The target is a Ni/Fe hydrogenase from Bacteroidota, possibly a single domain of it.

Target sequence: MQKLPQILIYGYGNPGRQDDGLGNHFVEMAKEWAAEQGLKNIAFDSNYQLNIEDAAEIADKDIVIFVDASLEEIDSFVLDEITPDAKVEFSMHAVSASYVVHLCKEIYPHCPAAWLLHLKGYEWEFREGLTEKALVNCQKAFEHLKPILLNPQQLLDYPQTH

Starting minibinder sequence: MLSEEEREELQELKEEYREMIRVNLFEALSLVKKLKKIKENDDDDDDDDDEIEELEEEIEDIQAIVSKAVAIKKEIKEILNSN

Structure prediction before any mutation:
């Protein structure tokens, strides 16, 4: 019997800017659910933003799912595979998920299958509180992700090239 | 529940581990670049094999240090978040 894939769910954003806290909120929901299910192969982290040192945290995982709020015109949520991208090197205050994955591939012999879950947000004022519409989107994304987390092999078998 | 002093001490320790991870990651990246350059050169000198092995060992040592530091930093963060 093959050991379960080790998964990291990493949500990022600023909870002090309304819907920019969606990634952090998603992680809290998923962490509670995983505990209720007795799942031991899923680790969780959250932060205000991604940093260079995150490349080290993901290096010993089989799968990483980054979770972020999106301004883009998407319907509720989108789950995309991340392609490593070296282009954002000089912007050191915030790094992209693609750059974190790139750095991991450069330094380590193993790099996880990496995914970005985009959650549609609506308001970004300097105050706390997710909008009701963003919460609905977050819940929809979470319901979509649950069966995948229970059978995560499909995230590993996805082609890395087009 | 953590006191304010205990919370401040843990925050400072977390930042020390964060900085240790960053410094070691940059060094590992530098060594990986050096290793790639040596392997890409068309050089039939046997001395390169010994240097390659030494670099690979050094990179592995750094990776082990970083892995432990990442685990510790995460434990500290979890303590801070649950208290």
């Amino acid at each position: 019997m093959q050991k379960l894939p080790q998964i990291l769910i990493y949500g990022y954003g600023n909870p002090g800017r309304q819907d920019d806290g969606l990634g952090n909120h998603f992680v809290e929901m998923a962490k509670e659910w995983a505990a209720e299910q007795g799942l031991k192969n899923i680790a969780f982290d959250s932060n205000y933003q991604l940093n260079i040192e995150d490349a080290a945290e993901i290096a010993d995982k089989d799968i990483v799912i980054f979770v972020d709020a999106s301004l883009e015109e998407i319907d509720s949520f989108v789950l995309d595979e991340i392609t490593p991208d070296a282009k954002v090197e000089f912007s050191m205050h915030a790094v992209s998920a693609s750059y974190v994955v790139h750095l991991c591939k450069e330094i380590y012999p193993h790099c996880p299958a990496a995914w970005l879950l985009h959650l549609k947000g609506y308001e970004w004022e300097f105050r706390e509180g997710l909008t009701e519409k963003a919460l609905v989107n977050c819940q929809k994304a979470f319901e979509h992700l649950k069966p995948i987390l229970l059978n995560p092999q499909q995230l590993l078998d996805y082609p890395q090239t087009h | 529940m953590l006191s304010e002093e205990e919370r401040e001490e843990l925050q400072e320790l977390k930042e020390e581990y964060r900085e240790m991870i960053r410094v070691n990651l940059f060094e590992a990246l530098s060594l990986v670049k050096k290793l790639k350059k040596i392997k890409e050169n068309d050089d039939d000198d046997d001395d390169d094999d010994d240097e390659i092995e030494e670099l690979e060992e050094e990179i592995e040592d750094i990776q082990a240090i970083v892995s432990k530091a990442v685990a510790i930093k995460k434990e500290i963060k979890e303590i801070l978040n649950s208290n």

All structures and binding effects described here are computed predictions rather than measurements.

## Round 1

The first template, or best design so far, is the starting binder. It receives p.Arg18Tyr + p.Ile21Glu in helix 1. Both original residues pack against target Glu53, and Arg18 also salt-bridges to it and hydrogen-bonds to target Asn51.

Engagement with the target likely fades. Neither replacement holds a steady contact, and the pose shifts, bringing binder Tyr17 to Glu53. Removing a positive charge and adding a negative one probably suits this acidic site poorly.

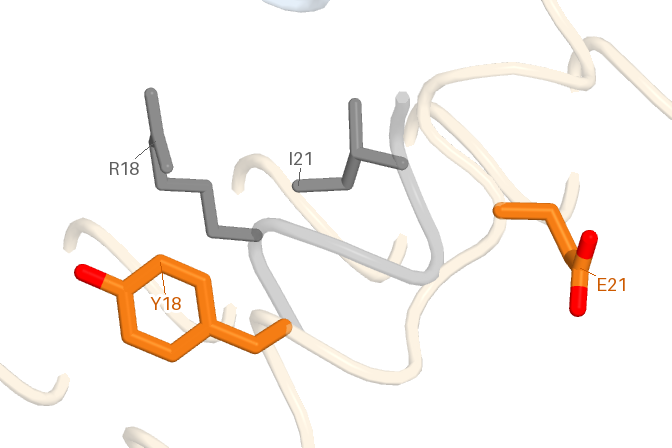
The p.Arg18Tyr + p.Ile21Glu site, old binder overlaid on the new pose, with old side chains gray and new ones orange; target residues, blue in other close-ups, are too distant to draw. Throughout, dashed lines are the polar contacts of just the one model drawn; the text counts only contacts that most of the models share.

## Round 2

Next comes p.Ile21Val + p.Leu25Ile + p.Leu29Val + p.Lys74Glu. Ile21, Leu25 and Leu29 together cover target Glu53, Ala56, Leu103, Ile107 and Tyr108. Lys74, in helix 2, pairs with target Glu57 and hydrogen-bonds to the target's Phe44 backbone.

The predicted effect on binding is strongly negative, and no reliable pose emerges. Smaller or differently branched side chains may spoil the packing, and Glu74 would face a like charge, but these effects cannot be separated.

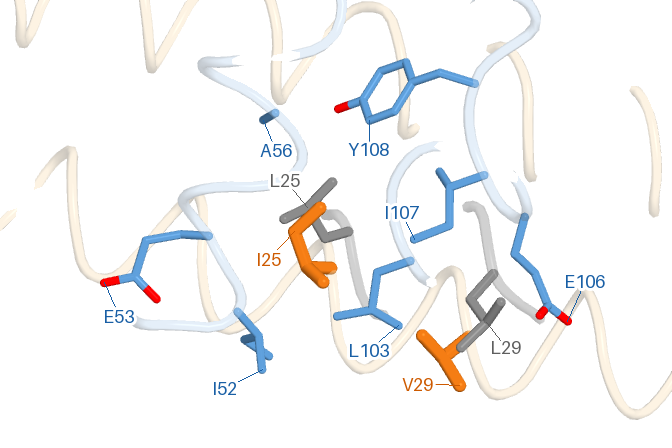
The p.Leu25Ile + p.Leu29Val site, with target residues including Ala56, Leu103 and Ile107.

## Round 3

The mutation p.Asp45Gly alters a binder loop residue with no lasting target contact.

Predicted binding is unchanged relative to the template, which is kept. Glycine makes no contact either, consistent with a loop outside the interface.

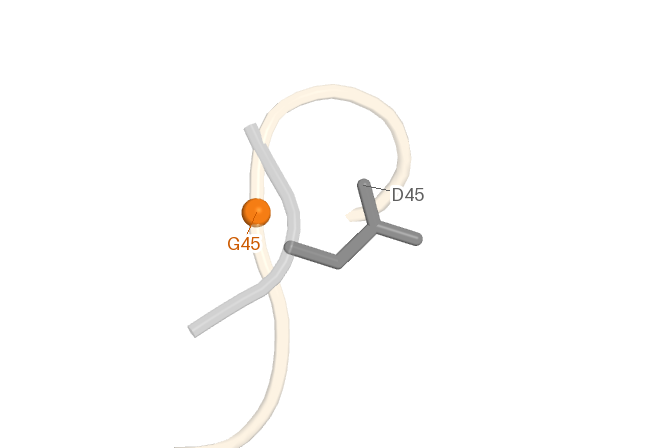
The binder's p.Asp45Gly site, with no target residue in range.

## Round 4

In p.Val32Leu + p.Lys77Gln, the helix 1 valine only grazes target Glu106 and Ile107. The helix 2 lysine salt-bridges to target Asp45 and hydrogen-bonds to the target's Ser46 backbone.

Once these mutations are made, the binder is expected to grip more loosely than the template. Leu32 packs against Ile107, but Gln77 loses the lysine's contacts and binder Val70 leaves target Glu57. The lost charge pair plausibly outweighs the added packing.

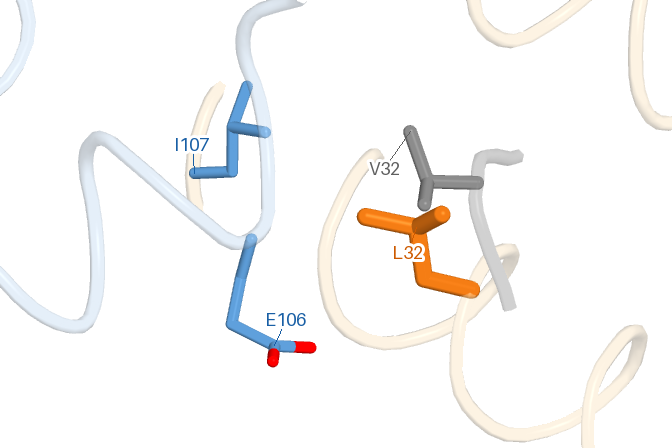
The p.Val32Leu site beside target Glu106 and Ile107.

## Round 5

The mutation p.Gln63Arg replaces a helix 2 residue that hydrogen-bonds to the backbone of target Ile107 and rests against target Tyr108.

This variant is predicted to bind more tightly and becomes the template. Arg63 preserves both interactions and also packs against target Pro109. Its longer side chain apparently covers more surface while still donating the hydrogen bond.

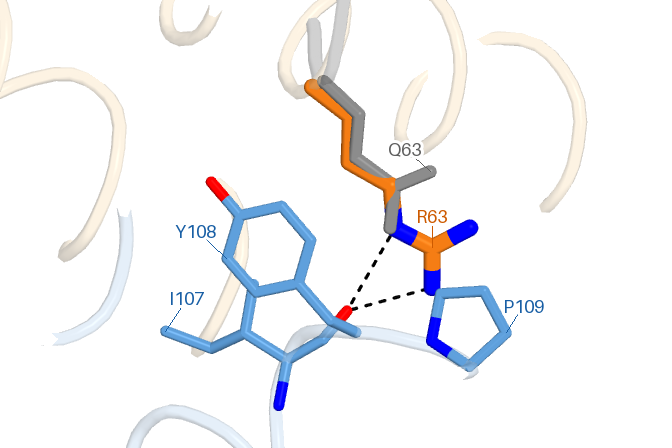
The p.Gln63Arg site with target Ile107, Tyr108 and Pro109.

## Round 6

The pair p.Val32Asn + p.Val70His changes one valine that brushes target Glu106 and another, in helix 2, that packs against target Ala56 and Glu57.

Predicted affinity declines. Asn32 hydrogen-bonds to the Glu106 backbone, but His70 retains only Glu57, and binder Leu25 also loses Ala56. A larger, polar ring may fit poorly over that small nonpolar residue, though neither mutation is tested alone.

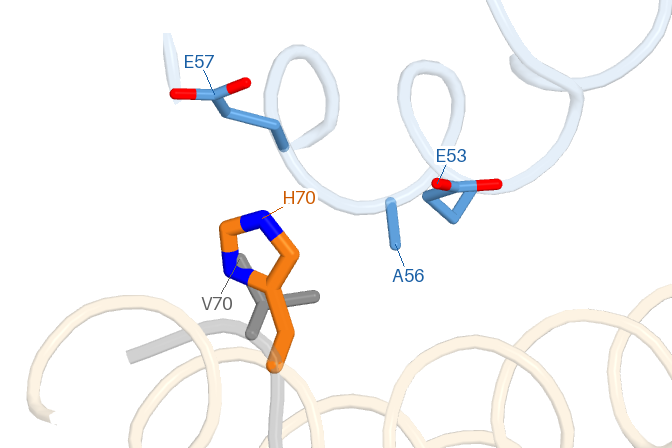
The p.Val70His site with target Glu53, Ala56 and Glu57.

## Round 7

The mutation p.Lys73Tyr replaces a helix 2 lysine at the very edge of contact with target Glu53.

Engagement likely weakens. Tyr73 finds no steady partner here. Losing a positive charge near an acidic surface could matter, but the contacts offer no clear explanation.

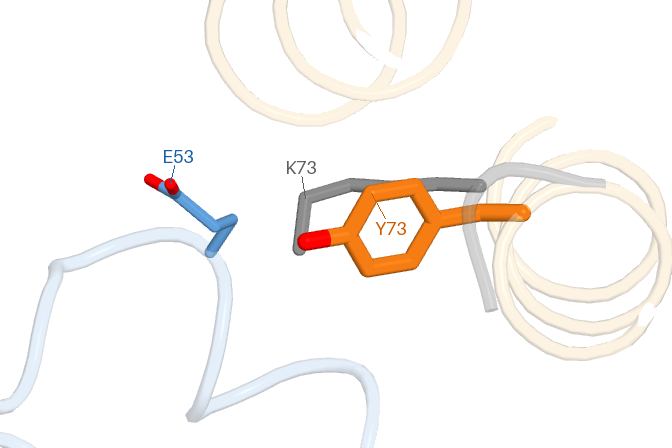
The p.Lys73Tyr site near target Glu53.

## Round 8

Both mutations in p.Ile62Thr + p.Val66Leu lie in helix 2. Ile62 has no stable target contact, while Val66 skims target Ala56 and Tyr108.

The modelled effect on binding is positive, and both are carried forward. Thr62 remains out of contact and Leu66 still touches only lightly. Binder Arg22 gains packing on target Ile52, while binder Leu25 loses Ile52 and Tyr108. A subtle reseating may help, but the contacts do not show which mutation matters.

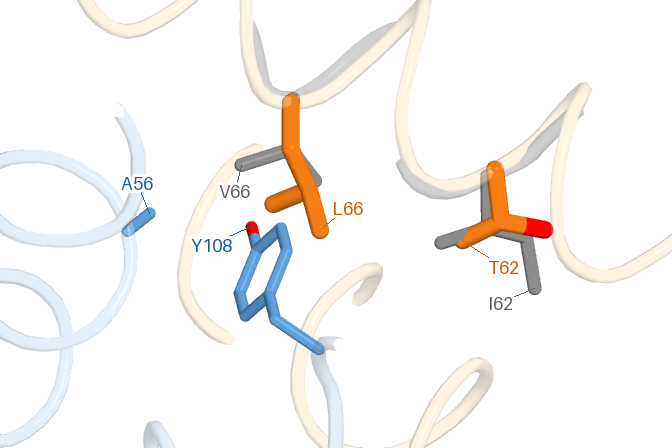
The p.Ile62Thr + p.Val66Leu site with target Ala56 and Tyr108.

## Round 9

The pair p.Arg18Asp + p.Leu25Lys removes the arginine's salt bridge to target Glu53 and the leucine that packs against target Glu53 and Ile107.

Predicted binding is far weaker than the template's, and no dependable pose is found. Aspartate would probably repel Glu53, while lysine would bring a charge onto a hydrophobic patch. Either could be responsible.

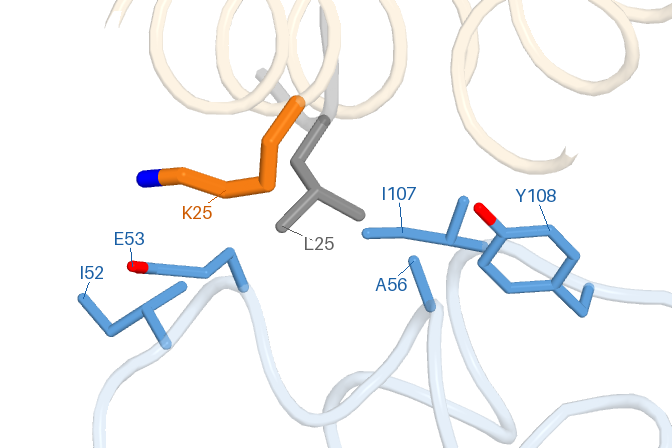
The p.Leu25Lys site with target residues including Ile52, Glu53 and Ile107.

## Round 10

In p.Lys68Ser + p.Lys73Tyr, neither helix 2 lysine contacts the target steadily in the current template.

With these mutations, the binder is expected to hold the target more loosely. Neither new residue engages it. Binder Glu78 gains a salt bridge to target Lys31 and binder Lys74 packs against target Glu57, while binder Arg22 leaves target Glu53. These mixed shifts leave the cause unclear.

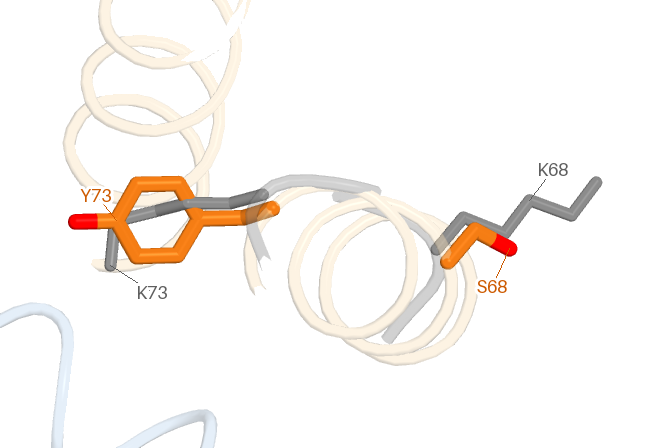
The p.Lys68Ser + p.Lys73Tyr site, with no target residue near enough to draw.

## Round 11

This round combines p.Lys14Val + p.Ile21Met + p.Phe26Leu + p.Lys73Tyr. Neither lysine has a steady target contact. In helix 1, Ile21 packs against target Glu53 and Phe26 against target Ile52.

The variant is predicted to bind more tightly and becomes the template. Val14 makes no contact, while Met21 and Leu26 keep their predecessors' partners. Tyr73 now packs against target Asp45 and hydrogen-bonds to it and to target Asn47. Binder Leu25 trades target Glu53 for Ile52 and Ala55, and binder Leu29 gains target Leu103.

Since Tyr73 found no partner in rounds 7 and 10, the accompanying mutations may seat the helices so that its hydroxyl can reach the target's strands. No single mutation can take the credit.

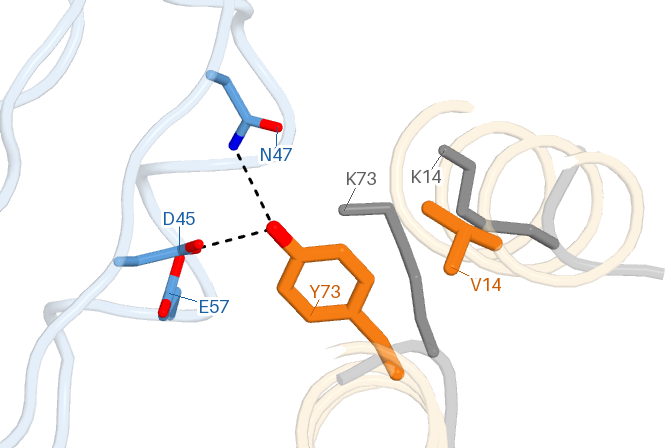
The p.Lys14Val + p.Lys73Tyr site with target Asp45, Asn47 and Glu57.

## Round 12

The pair p.Ala69Leu + p.Ser82Asn changes helix 2 residues that lack steady target contacts.

Predicted affinity holds steady, and the template stays. Neither replacement reaches the target, which probably explains the tolerance, although binder Leu29 slips off target Leu103.

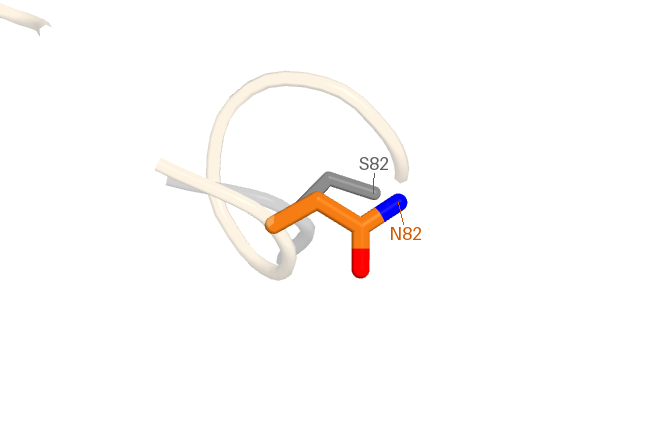
The p.Ser82Asn site, with no target residue in range.

## Round 13

The mutation p.Asn81Ala shortens a residue near the end of helix 2 that grazes target Lys31.

Engagement likely remains steady, so the mutation is not kept. Ala81 grazes Lys31 too, suggesting that the amide adds little. Elsewhere, binder Arg18 loses its hydrogen bond to target Asn51, while binder Lys74 gains one to the target's Phe44 backbone.

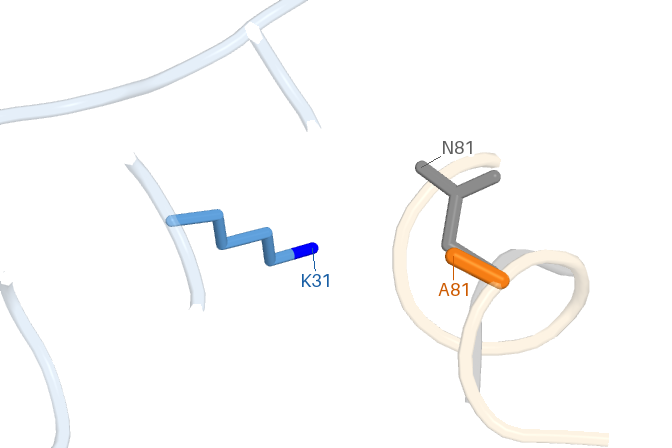
The p.Asn81Ala site beside target Lys31.

## Round 14

The mutation p.Glu15Ala removes a helix 1 charge with no steady target partner.

The computed effect on binding is neutral, and the template is retained. Ala15 also stays out of contact. Binder Lys74 again finds the target's Phe44 backbone and moves away from target Lys61, apparently to little effect.

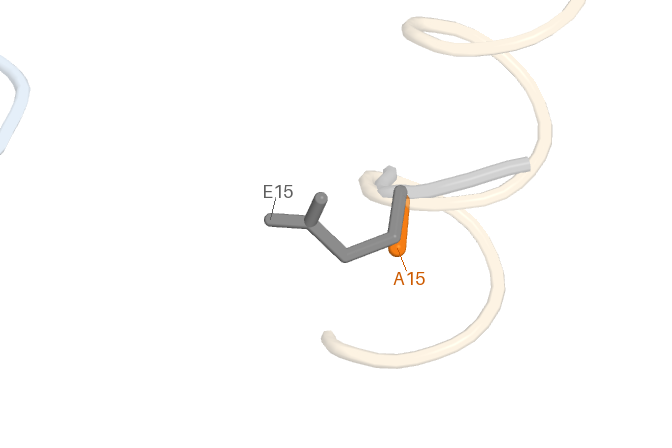
The p.Glu15Ala site, with no target residue close by.

## Round 15

In p.Arg22Ile + p.Lys77Ile, the helix 1 arginine packs against target Ile52 and Glu53. The lysine salt-bridges to target Asp45 and hydrogen-bonds to target Asn47 and the Ser46 backbone.

Predicted binding weakens greatly relative to the template. Ile22 keeps only Glu53, Ile77 has no steady contact, and binder Tyr73 loses Asp45. Isoleucine offers neither charge nor a side-chain hydrogen bond donor, so the polar network probably unravels. This echoes round 4, though Lys77 is never changed alone.

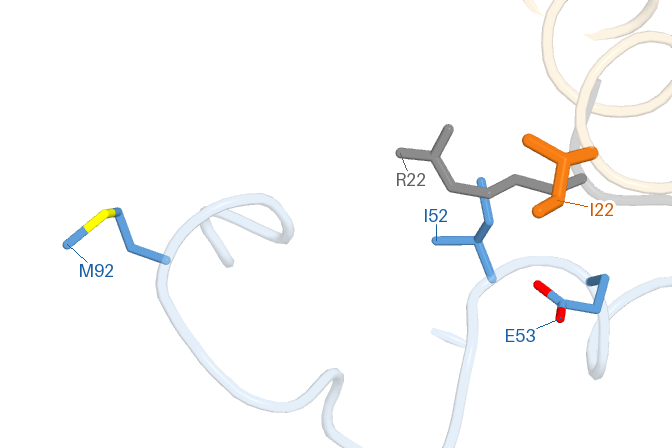
The p.Arg22Ile site with target Ile52, Glu53 and Met92.

## Round 16

The pair p.Ser30Gly + p.Glu57Arg changes a binder residue in each helix, neither in steady contact with the target.

After these mutations, the binder is expected to grip about as tightly as the template, which stays. Both positions remain out of contact, probably why even a charge reversal is tolerated.

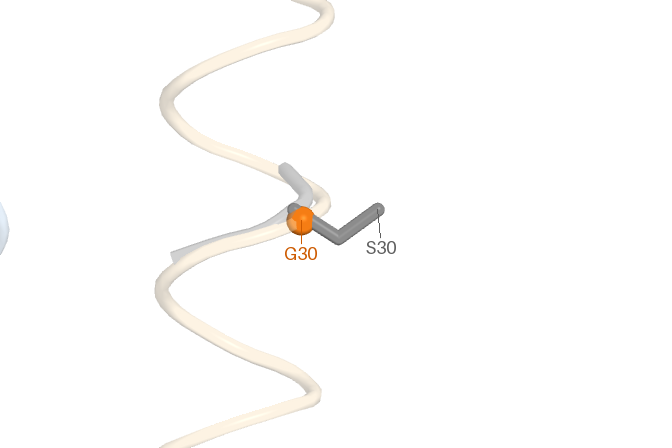
The p.Ser30Gly site, with no target residue in range.

## Round 17

The mutation p.Leu26Glu puts an acid in place of a leucine that packs against target Ile52.

The variant is predicted to bind about as tightly as the template and is not adopted. Glu26 still packs against Ile52, and binder Ala28 gains target Ile107. Glutamate's methylene groups may supply the packing while its charge remains in solvent.

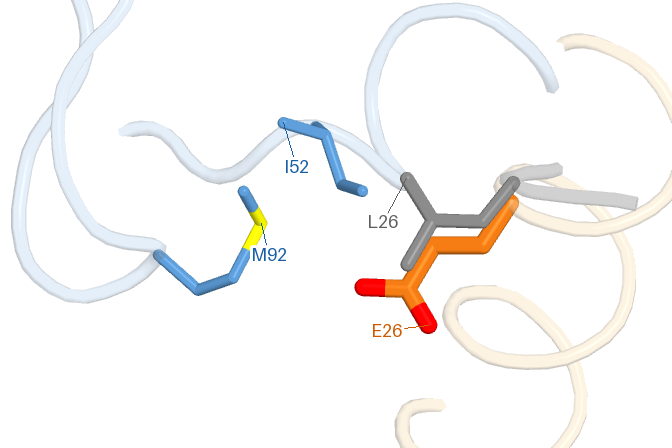
The p.Leu26Glu site with target Ile52 and Met92.

## Round 18

In p.Met21Gln + p.Leu26Glu, the methionine packs against target Glu53 and the leucine against target Ile52.

Predicted affinity declines. Glu26 keeps Ile52, but Gln21 scarcely reaches Glu53. Binder Arg18 loses its hydrogen bond to target Asn51, and binder Glu78 its salt bridge to target Lys31. Because p.Leu26Glu alone is neutral, the loss points to position 21, where a nonpolar side chain probably packs better.

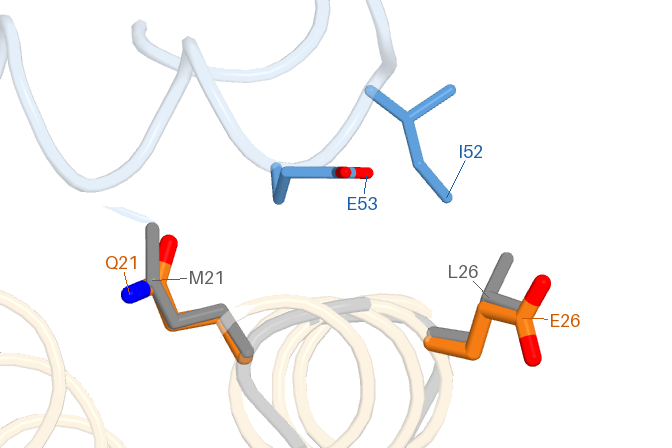
The p.Met21Gln + p.Leu26Glu site with target Ile52 and Glu53.

## What the predictions favor

The best design is the round 11 variant, carrying p.Lys14Val + p.Ile21Met + p.Phe26Leu + p.Ile62Thr + p.Gln63Arg + p.Val66Leu + p.Lys73Tyr. It is predicted to bind far better than the starting binder, with a confidently modelled interface.

Final sequence: MLSEEEREELQELVEEYREMMRVNLLEALSLVKKLKKIKENDDDDDDDDDEIEELEEEIEDTRAILSKAVAIYKEIKEILNSN

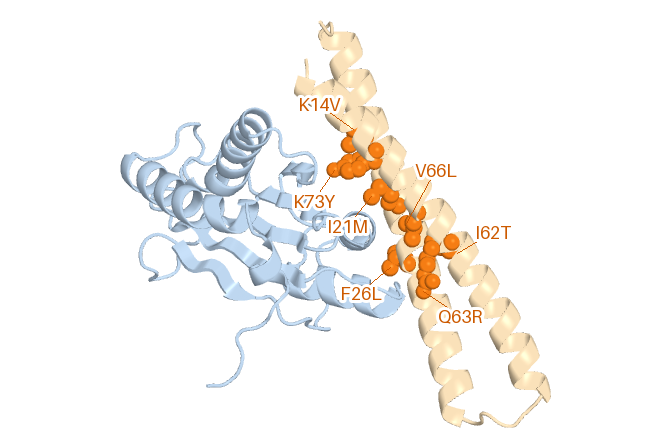
The final complex, with the target pale blue, the binder pale orange and the side chains that differ from the start as orange spheres.

The predictions favor a nonpolar center. Binder Leu25 and Leu29 cover target Ile52, Ala55, Leu103 and Ile107, while binder Leu66 and Val70 meet target Ala56. Position 21 suits methionine or isoleucine against target Glu53. Position 26 is more permissive, packing against Ile52 even as glutamate.

Around this center, they favor positive residues facing the target's acids: binder Arg18 at Glu53 and Asp54, Lys36 at Glu106, Lys74 at Glu57 and Lys77 at Asp45. Binder Arg22 adds packing on target Ile52 and Glu53. Arginine at 63, which hydrogen-bonds to the target's Ile107 backbone, is the only gain traced to a single mutation. Tyrosine at 73 reaches target Asp45 and Asn47, but only after the accompanying mutations of round 11.

The changes to avoid, mostly inferred from combined mutations, are removing the positive charge at binder positions 18, 74 or 77, placing polar residues at 21, 25 or 70, and trimming or reshaping the central leucines. Mutations confined to positions away from the target mostly leave predicted binding unchanged.